Side-chain edits in a nanobody against ThiS

The target is the bacterial thiamine biosynthesis protein ThiS: MTARSHPCSACPGPVVARSREAMQVWVNGETHEVPEGTTLSALLESLQVGGPGVAVEVNAEVVRRARHPEHHLQAGDRVEIVTFVGGG

The starting nanobody, numbered sequentially along its chain: QVQLVESGGGLVQPGGSLRLSCAASGFPLSSSDHIYMGWFRQAPGQGLEAVAAIEISDGTTYYADSVKGRFTISRDNSKNTLYLQMNSLRAEDTAVYYCAAYELYEEDPEEYEDYWGQGTLVTVSS

The two are predicted to dock like this:
């Protein structure tokens, strides 16, 4: 019977393990935390962004609205949301 | 099927003018109640920028601050074409210009379809 006598002082380990289910992406230059596997459509819905005149880029490439539900984000992705309403 | 075809790009000196065209097919501008159209641009290595837009139904226009007073968006319903008149061009206007259209559905105003042209290059250089 091996009871380990050195507690993990660098963790609570379970909290660290559960944090790997989330990732960070950039939205208009600010970090956002989303679950792994989050689609672009889910991200936009959570931000309450959408509607005509919106253009969305991921890593400097436009993603058409029809592709938003199938576009899976990856950690470190840079999402840019551009709209005529806020345009100036 | 909706198609957007841009034309009118090219090489121009600073201070010059160009008129971009976006020929639309698959919907007539004269009979479309719920369409927004506009121009975006993307300089090499940079993100997309909204340039100008027009609500087809009432003619309301929007312009980026960087182009106000120099660029004019317009349309010719008889030619089913959107225009961008670009005057007093500067090197910073160098970009690929994309025409975009947004078609809304009456039953669900949050539903829309976006269409994009392939882009036309504008280079402002001496």
């Amino acid at each position: 019977m091996t009871a380990r006598s050195h507690p993990c002082s660098a963790c609570p380990g379970p909290v660290v393990a559960r944090s790997r289910e989330a990732m960070q992406v950039w939205v208009n230059g600010e970090t956002h935390e989303v679950p792994e596997g989050t689609t672009l459509s889910a991200l936009l819905e959570s931000l309450q962004v959408g509607g005509p005149g919106v253009a969305v880029e991921v890593n400097a490439e436009v993603v058409r609205r029809a592709r938003h539900p199938e576009h899976h984000l990856q950690a470190g992705d840079r999402v840019e949301i551009v709209t005529f309403v806020g345009g100036g | 099927q909706v198609q957007l075809v841009e034309s009118g790009g090219g090489l121009v000196q600073p201070g010059g003018s160009l008129r971009l065209s976006c020929a639309a097919s698959g919907f007539p501008l004269s009979s479309s109640d719920h369409i927004y159209m506009g121009w975006f641009r993307q300089a090499p290595g940079q993100g997309l920028e909204a340039v100008a837009a027009i609500e087809i139904s009432d003619g309301t226009t929007y312009y980026a601050d960087s182009v106000k007073g120099r660029f004019t968006i317009s349309r010719d319903n008889s030619k089913n074409t959107l225009y961008l008149q670009m005057n007093s061009l500067r090197a910073e206007d160098t970009a690929v210009y994309y025409c975009a259209a947004y078609e809304l559905y009456e039953e669900d105003p949050e539903e829309y379809e976006d269409y994009w042209g392939q882009g036309t290059l504008v280079t402002v250089s001496s």

Every structure and effect described here comes from a computer prediction, not from measurement.

1. The first step makes two edits in the binder's CDR3, E107D and E111N. E107 has no lasting contact with the target, while E111 forms a salt bridge with target R65. The pair is computed to be favorable, and this variant becomes the template, the best design so far, on which further edits are made. N111 only grazes target R65, D107 stays clear, and binder Y112 gains contact with target P52. The salt bridge appears dispensable, but neither edit can be credited alone.

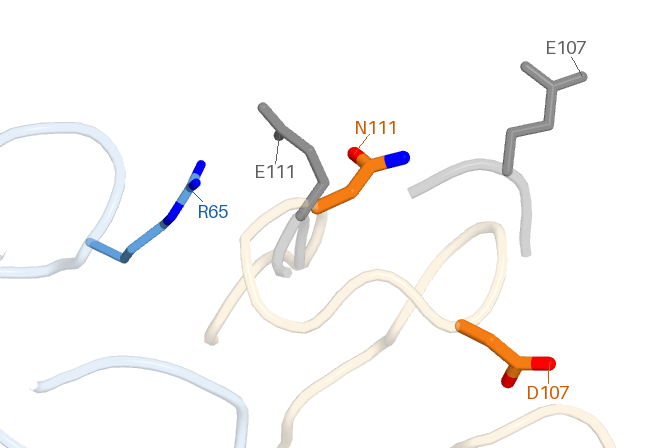
E111N and E107D with target R65; old side chains are gray, new ones orange and target residues blue. These views use one predicted model apiece and draw its polar contacts as dashes; some don't hold up in repeat predictions, and the text doesn't count them.

2. E55I in CDR2 is combined with Y102F in CDR3. E55 makes no regular contact, whereas Y102 lies against target P52, G53, V54 and F84 and hydrogen-bonds to the V54 backbone. The variant is expected to be a weaker binder, so the template stands. F102 still covers target P52 through V54 but loses F84 and the hydrogen bond, and binder Y112 leaves target P52. The missing hydroxyl is the likely cause, although E55I may contribute.

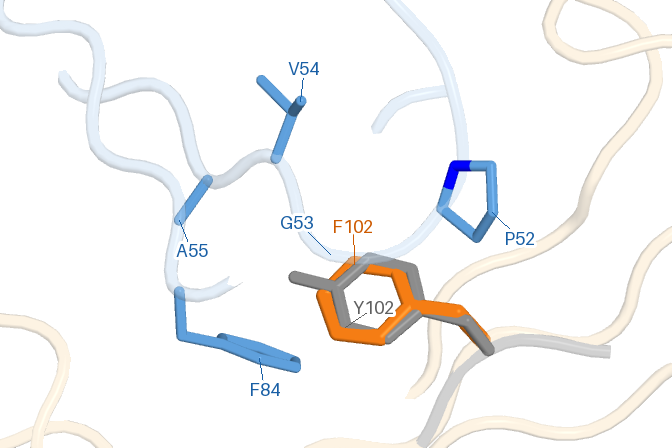
Y102F beside target P52, G53, V54, A55 and F84.

3. Y102A removes the whole ring that rests on target P52, G53, V54 and F84, together with its hydrogen-bonding hydroxyl. The edit is predicted to destabilize the complex greatly and is dropped. No reliable bound arrangement emerges, so the alanine's contacts cannot be described. A methyl group is probably much too small to cover this stretch, where a glycine leaves the target backbone open to a flat ring.

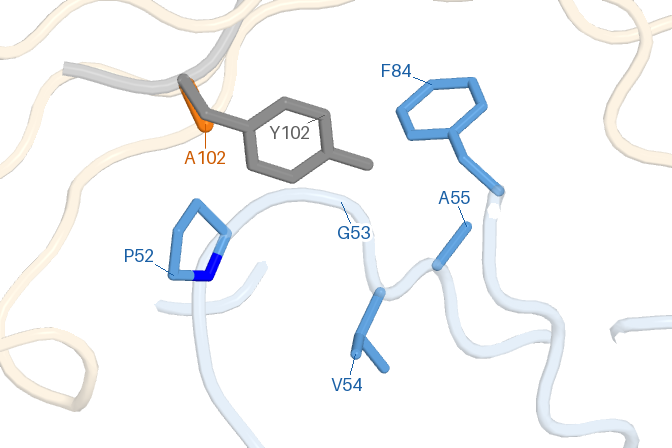
Y102A with target P52, G53, V54, A55 and F84.

4. Y112I replaces a CDR3 tyrosine that touches target G51, P52 and R65 and hydrogen-bonds to the G51 backbone. This is computed to be unfavorable, and the template keeps Y112. Isoleucine reaches target G51 and R65 but gives up P52 and the hydrogen bond. Target R65 gains contact with binder Y102 and loses its bond to the backbone of binder E110. A short, branched side chain seems to span this site less well than a ring.

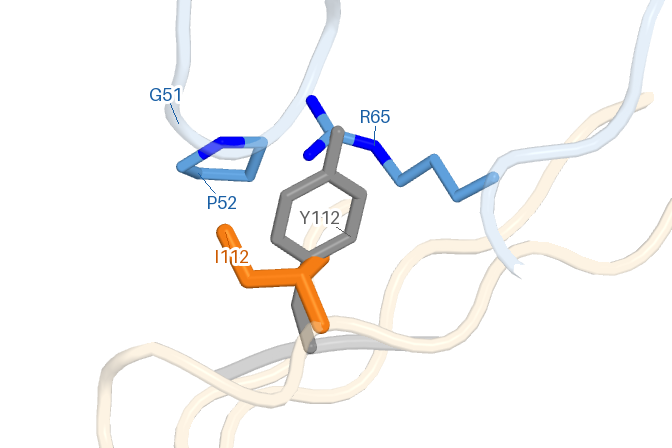
Y112I near target G51, P52 and R65.

5. L104W enlarges a CDR3 residue that sits against target P52. The edit is predicted to stabilize the complex and joins the template. W104 keeps that contact, binder P109 now meets the same proline, and binder N111 hydrogen-bonds to target R65. In exchange, the binder loses the hydrogen bonds from E110 to target R65 and from Y112 to target G51, as well as the packing of D114 against target R65. Aromatic faces pair well with proline rings, which may explain the net gain.

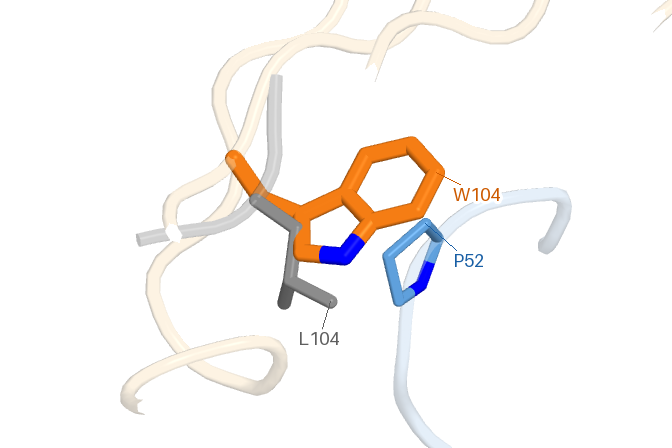
L104W next to target P52.

6. Y36L, in CDR1, changes another residue that leans on target P52. The result is expected to be a stronger binder and becomes the template. L36 contacts target F84 instead, a ring that binder F40, A50 and A53 also touch. Leucine plausibly adds to a hydrophobic pocket around that phenylalanine, while CDR3 continues to cover the target proline.

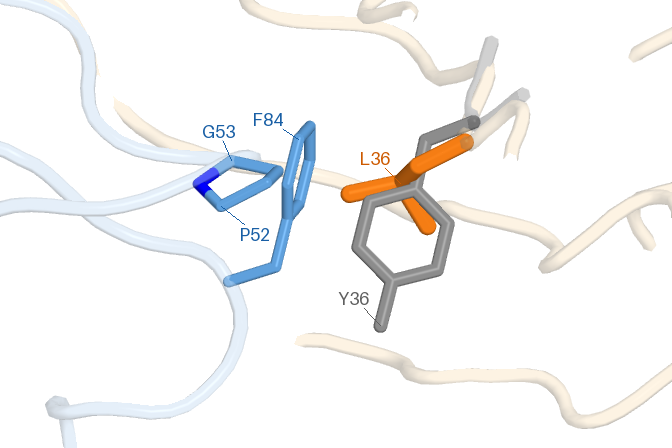
Y36L with target P52, G53 and F84.

7. Y112A and E113K alter neighbors in CDR3. Y112 contacts target G51, P52 and R65 and bonds to R65 through its own backbone; E113 forms a salt bridge with the same arginine. Together the edits are computed to be highly unfavorable, and neither is kept. A112 scarcely reaches target R65, and K113 finds no stable partner. Binder P109 and N111 lose their contacts, though the backbone of binder L48 gains a bond to target E57. Both ring loss and charge reversal near an arginine could be responsible.

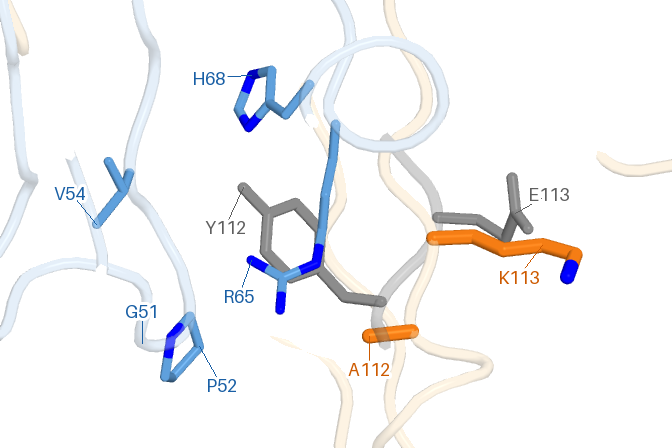
Y112A and E113K among target G51, P52, V54, R65 and H68.

8. Y102R puts arginine in place of the tyrosine that covers target P52, G53 and V54 and bonds to the V54 backbone. A far weaker binder is expected, and the template is unchanged. The prediction settles on no dependable binding geometry. Arginine is large and can donate hydrogen bonds, but its flexible, charged chain is presumably a poor substitute for a ring, particularly with target R65 nearby.

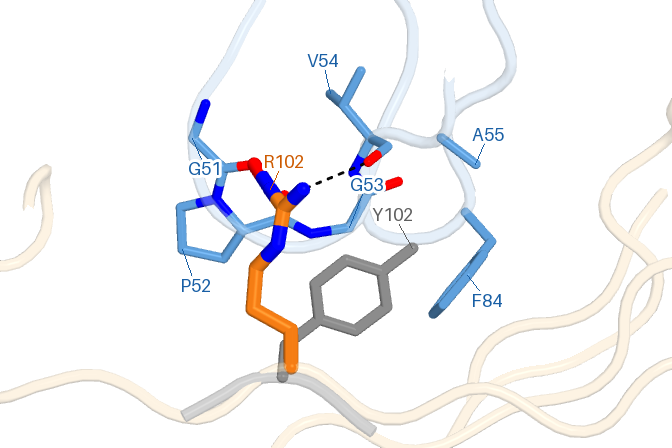
Y102R alongside target G51, P52, G53, V54, A55 and F84.

9. Y62I edits a CDR2 residue in contact with target V85. The computed effect is about neutral, so the template retains tyrosine. I62 touches target F84 instead. One nonpolar contact appears to be traded for another of similar worth.

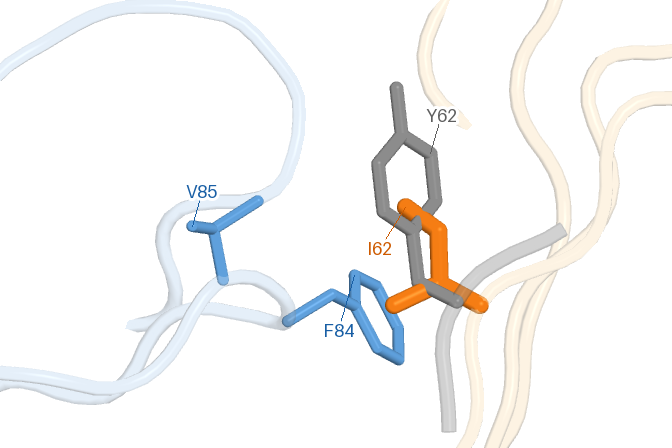
Y62I beside target F84 and V85.

10. This step pairs Y112E with D114E. Y112 rests on target G51, P52 and R65, while D114, also in CDR3, lies along target R64 and hydrogen-bonds to the R65 backbone. The pair is predicted to destabilize the complex severely and is set aside. E112 keeps target G51 and forms a salt bridge with R65 but loses P52; E114 keeps the backbone bond and shifts from target R64 to R65. Among other rearrangements, binder Y102 stops packing against target V54, and binder P109 leaves target P52. The new salt bridge apparently cannot repay these losses.

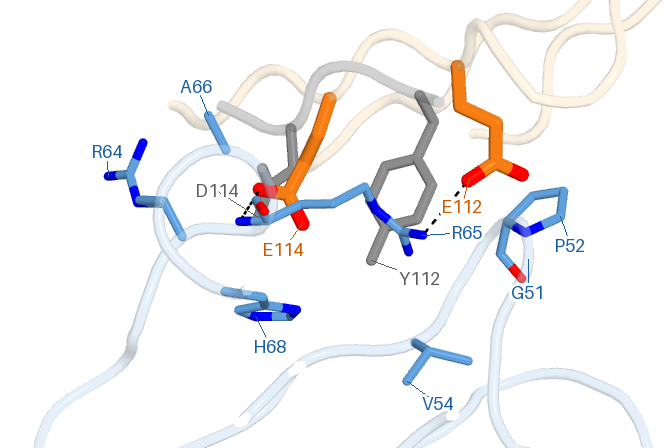
Y112E and D114E with target G51, P52, V54, R64, R65, A66 and H68.

11. D114S exchanges the aspartate that touches target R64 and bonds to the R65 backbone for a small, neutral residue. It is computed to be strongly unfavorable, and aspartate stays. Serine preserves the hydrogen bond, and the backbone of binder E110 gains one to target R65, but position 114 no longer contacts target R64. The bond alone therefore seems insufficient: negative charge and a close fit beside the two target arginines probably matter too.

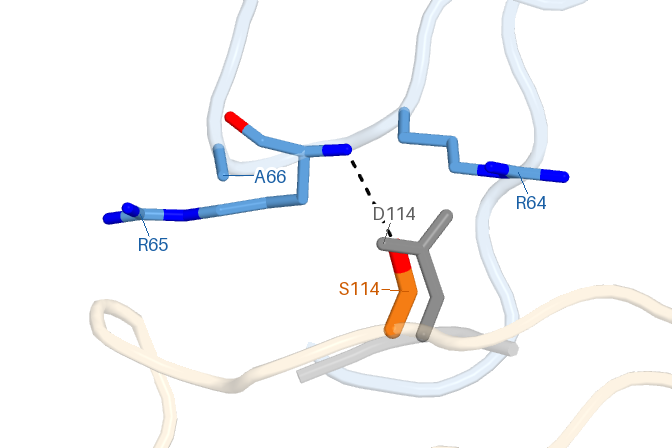
D114S near target R64, R65 and A66.

12. D114E, now on its own, adds one methylene to the acid that meets target R64 and the R65 backbone. The variant is expected to be a weaker binder and is not adopted. E114 holds the backbone bond but lies against target R65 instead of R64. Binder N111 loses its bond to target R65, while binder L36, Q42 and L48 gain contacts with target P52, A60 and E57, respectively. Keeping the charge may be why this costs less than serine. The larger penalty in step 10 also shows that Y112E adds harm of its own there.

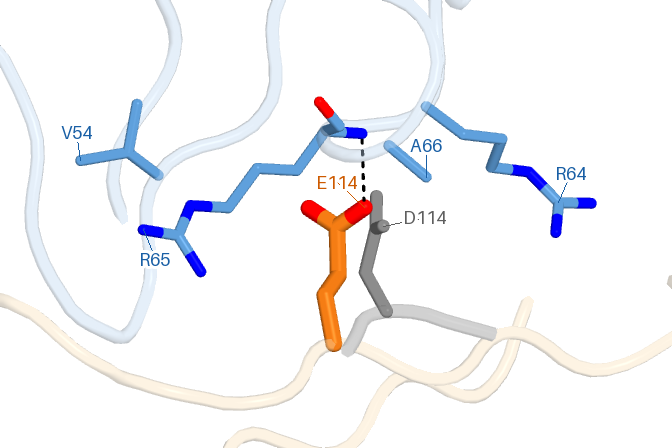
D114E with target V54, R64, R65 and A66.

13. D114M places a long, nonpolar side chain where aspartate engages target R64 and the R65 backbone. This is predicted to destabilize the complex by a wide margin, and the template stands. The binder cannot be placed on the target with any certainty. Methionine offers neither a negative charge nor a good hydrogen-bonding group, so it likely fails both roles of the aspartate.

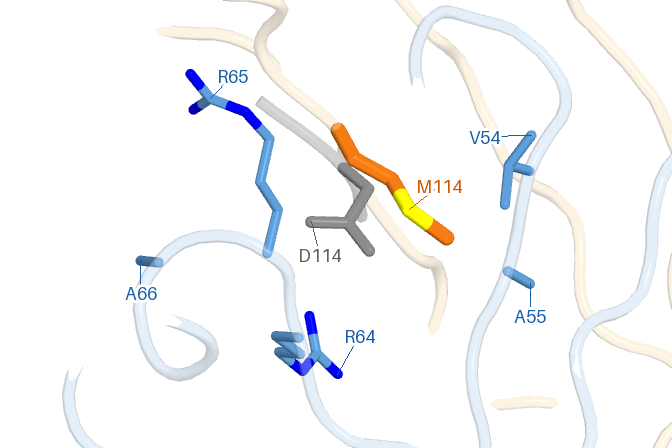
D114M among target V54, A55, R64, R65 and A66.

14. Y62W comes with E110D in CDR3. Y62 contacts target V85, and E110 only brushes target R65. Predicted stability is essentially unchanged, and neither edit is carried forward. W62 touches target F84 and V85 and hydrogen-bonds to the F84 backbone, while D110 bonds to the backbone of target G51. These added contacts bring no evident gain, perhaps because the new hydrogen bonds merely replace ones to water.

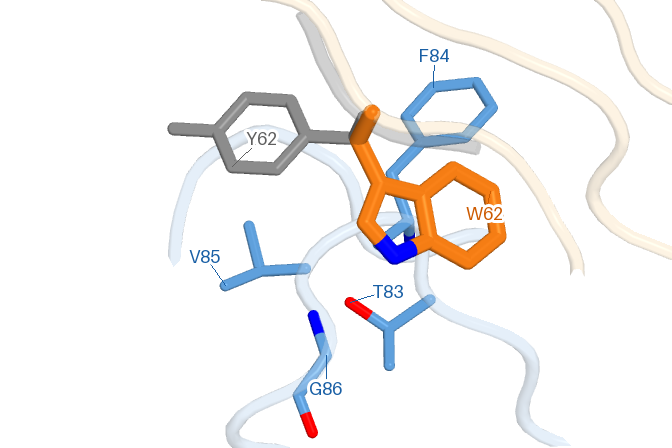
Y62W beside target T83, F84, V85 and G86.

15. A53V in CDR2 is made together with Y102F. A53 touches target F84; Y102 covers target P52, G53 and V54 and bonds to the V54 backbone. The combination is computed to be very unfavorable and is discarded. V53 still meets target F84, but F102 loses both its packing and its bond with target V54. Binder Y112 takes up a bond to that backbone, binder L48 gains one to target E57, and binder Y62 leaves target V85. The absent hydroxyl is again a suspect, though crowding by valine may add to the cost.

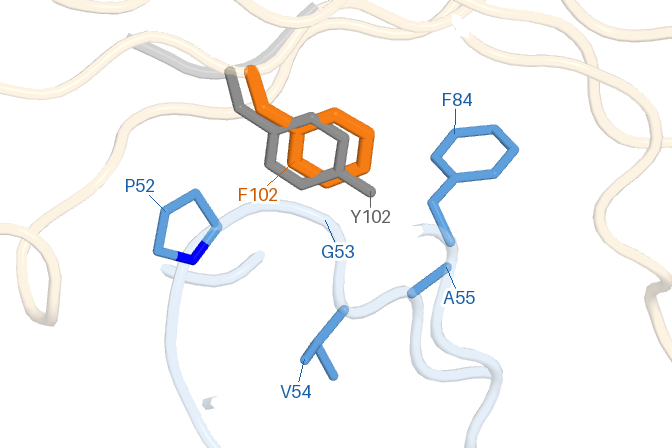
Y102F shown with target P52, G53, V54, A55 and F84.

16. P28K changes a CDR1 proline that has no persistent contact with the target. The variant is expected to bind about as well as the template, which stays as it is. K28 is likewise unengaged, and binder Y62 loses its contact with target V85. Position 28 is probably too far from the interface to matter much.

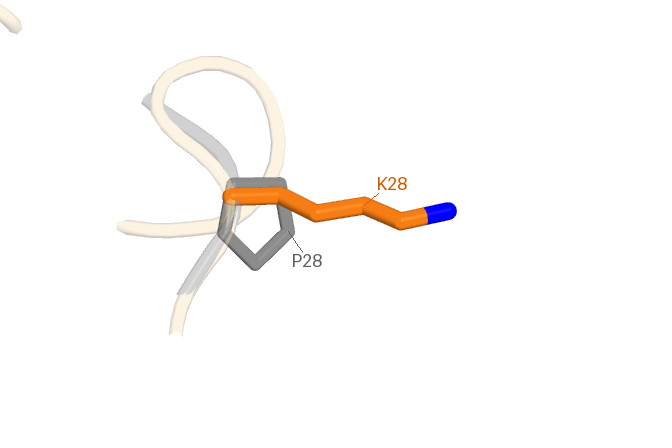
P28K, with no target residue close enough to be drawn.

17. A53V is now paired with Y102W. As before, A53 meets target F84, and Y102 lies over target P52, G53 and V54 with a bond to the V54 backbone. These edits are predicted to destabilize the complex and are not kept. Both new residues preserve those contacts, hydrogen bond included, although binder Y62 leaves target V85. The contacts do not clearly explain the loss, and added bulk at either position could cause it. The penalty is smaller than in step 15, which differs only at position 102, suggesting that a ring with a hydrogen-bond donor is preferred.

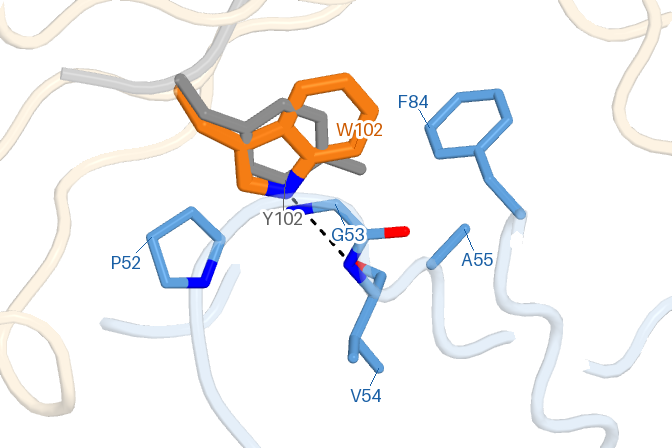
Y102W near target P52, G53, V54, A55 and F84.

18. S32D in CDR1 accompanies N111E. S32 has no consistent target partner, and N111 hydrogen-bonds to target R65. The pair is computed to make no appreciable difference, so the template is retained. D32 remains out of contact, while E111 restores the salt bridge of the starting design. Either kind of polar contact with target R65 seems acceptable, which cautions against crediting step 1 to E111N alone.

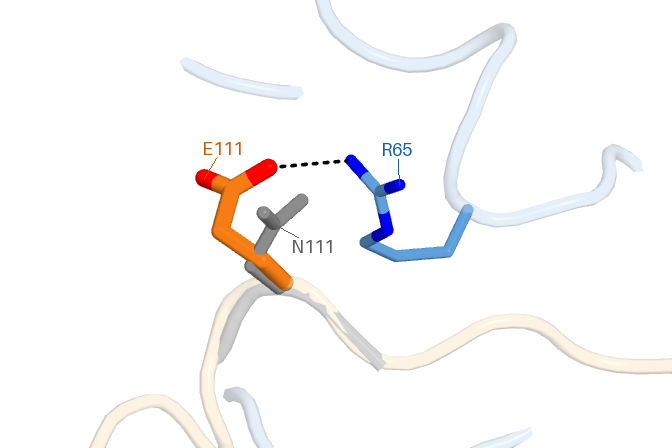
N111E next to target R65.

19. W104L and Y112E replace two CDR3 aromatics: W104 lies on target P52, and Y112 on target G51, P52 and R65. The variant is expected to be a much weaker binder and is rejected. L104 still touches target P52, but E112 has only a salt bridge with target R65. Binder P109 and N111 lose their contacts, while binder L36, L48 and D114 gain others. In line with steps 5 and 10, stripping aromatic surface from around the target proline is the likely cause.

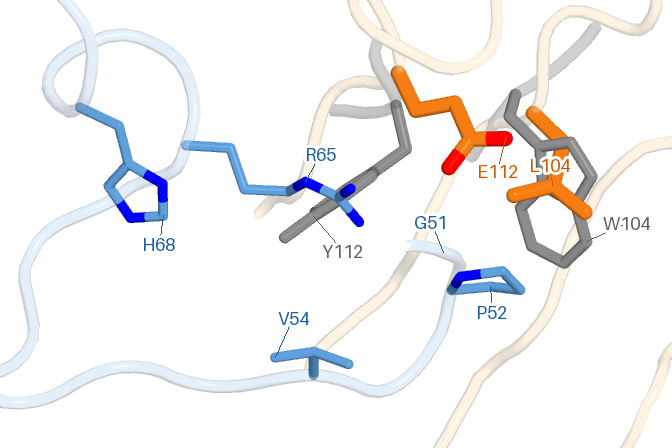
Y112E and W104L with target G51, P52, V54, R65 and H68.

The best design overall is the template from step 6, which carries Y36L, L104W, E107D and E111N. It is expected to be a much stronger binder than the starting nanobody, and its interface is predicted with confidence.

Its sequence is: QVQLVESGGGLVQPGGSLRLSCAASGFPLSSSDHILMGWFRQAPGQGLEAVAAIEISDGTTYYADSVKGRFTISRDNSKNTLYLQMNSLRAEDTAVYYCAAYEWYEDDPENYEDYWGQGTLVTVSS

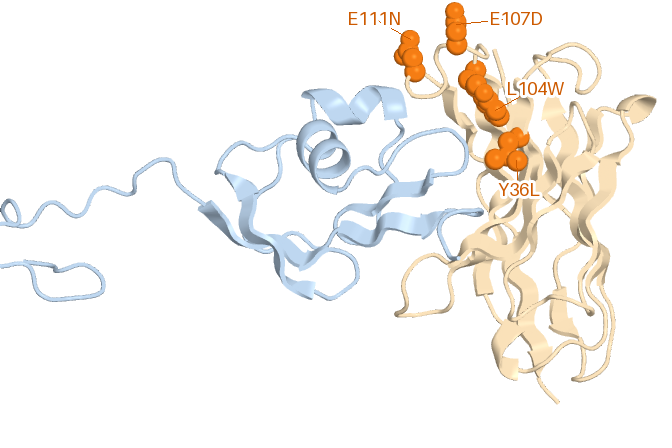
The whole final complex, with the target pale blue, the binder pale orange and side chains that differ from the start as orange spheres.

Against ThiS, the predictions favor aromatic cover over the target's G51 to V54 stretch. Binder position 102 does best with tyrosine, which combines a flat ring with a hydrogen bond to the target V54 backbone. Tryptophan is preferred to leucine at binder position 104, against target P52, and tyrosine at binder position 112 spans target G51, P52 and R65. Small or charged replacements at 102 and 112 appear only in strongly disfavored variants, even when they form a salt bridge.

Beside target R64 and R65, the predictions favor a short acid at binder position 114: glutamate is worse than aspartate, and serine and methionine are far worse. Binder E113 and a polar residue at 111, either asparagine or glutamate, give target R65 further partners. A positive charge at 113 is best avoided, although it is tested only alongside another edit.

Around target F84, the favored surface is hydrophobic, made of binder L36, F40, A50 and A53, with no sign that enlarging A53 helps. In the unedited framework, binder F40 also meets target A55 and V82, W116 meets target A55 and V62, and Q42 and L48 meet target E57. Binder positions 28, 32, 62 and 110 tolerate the changes tried without predicted gain. What the predictions reward most is keeping the CDR3 rings and D114 in place while surrounding target P52 and F84 with well-fitting nonpolar side chains.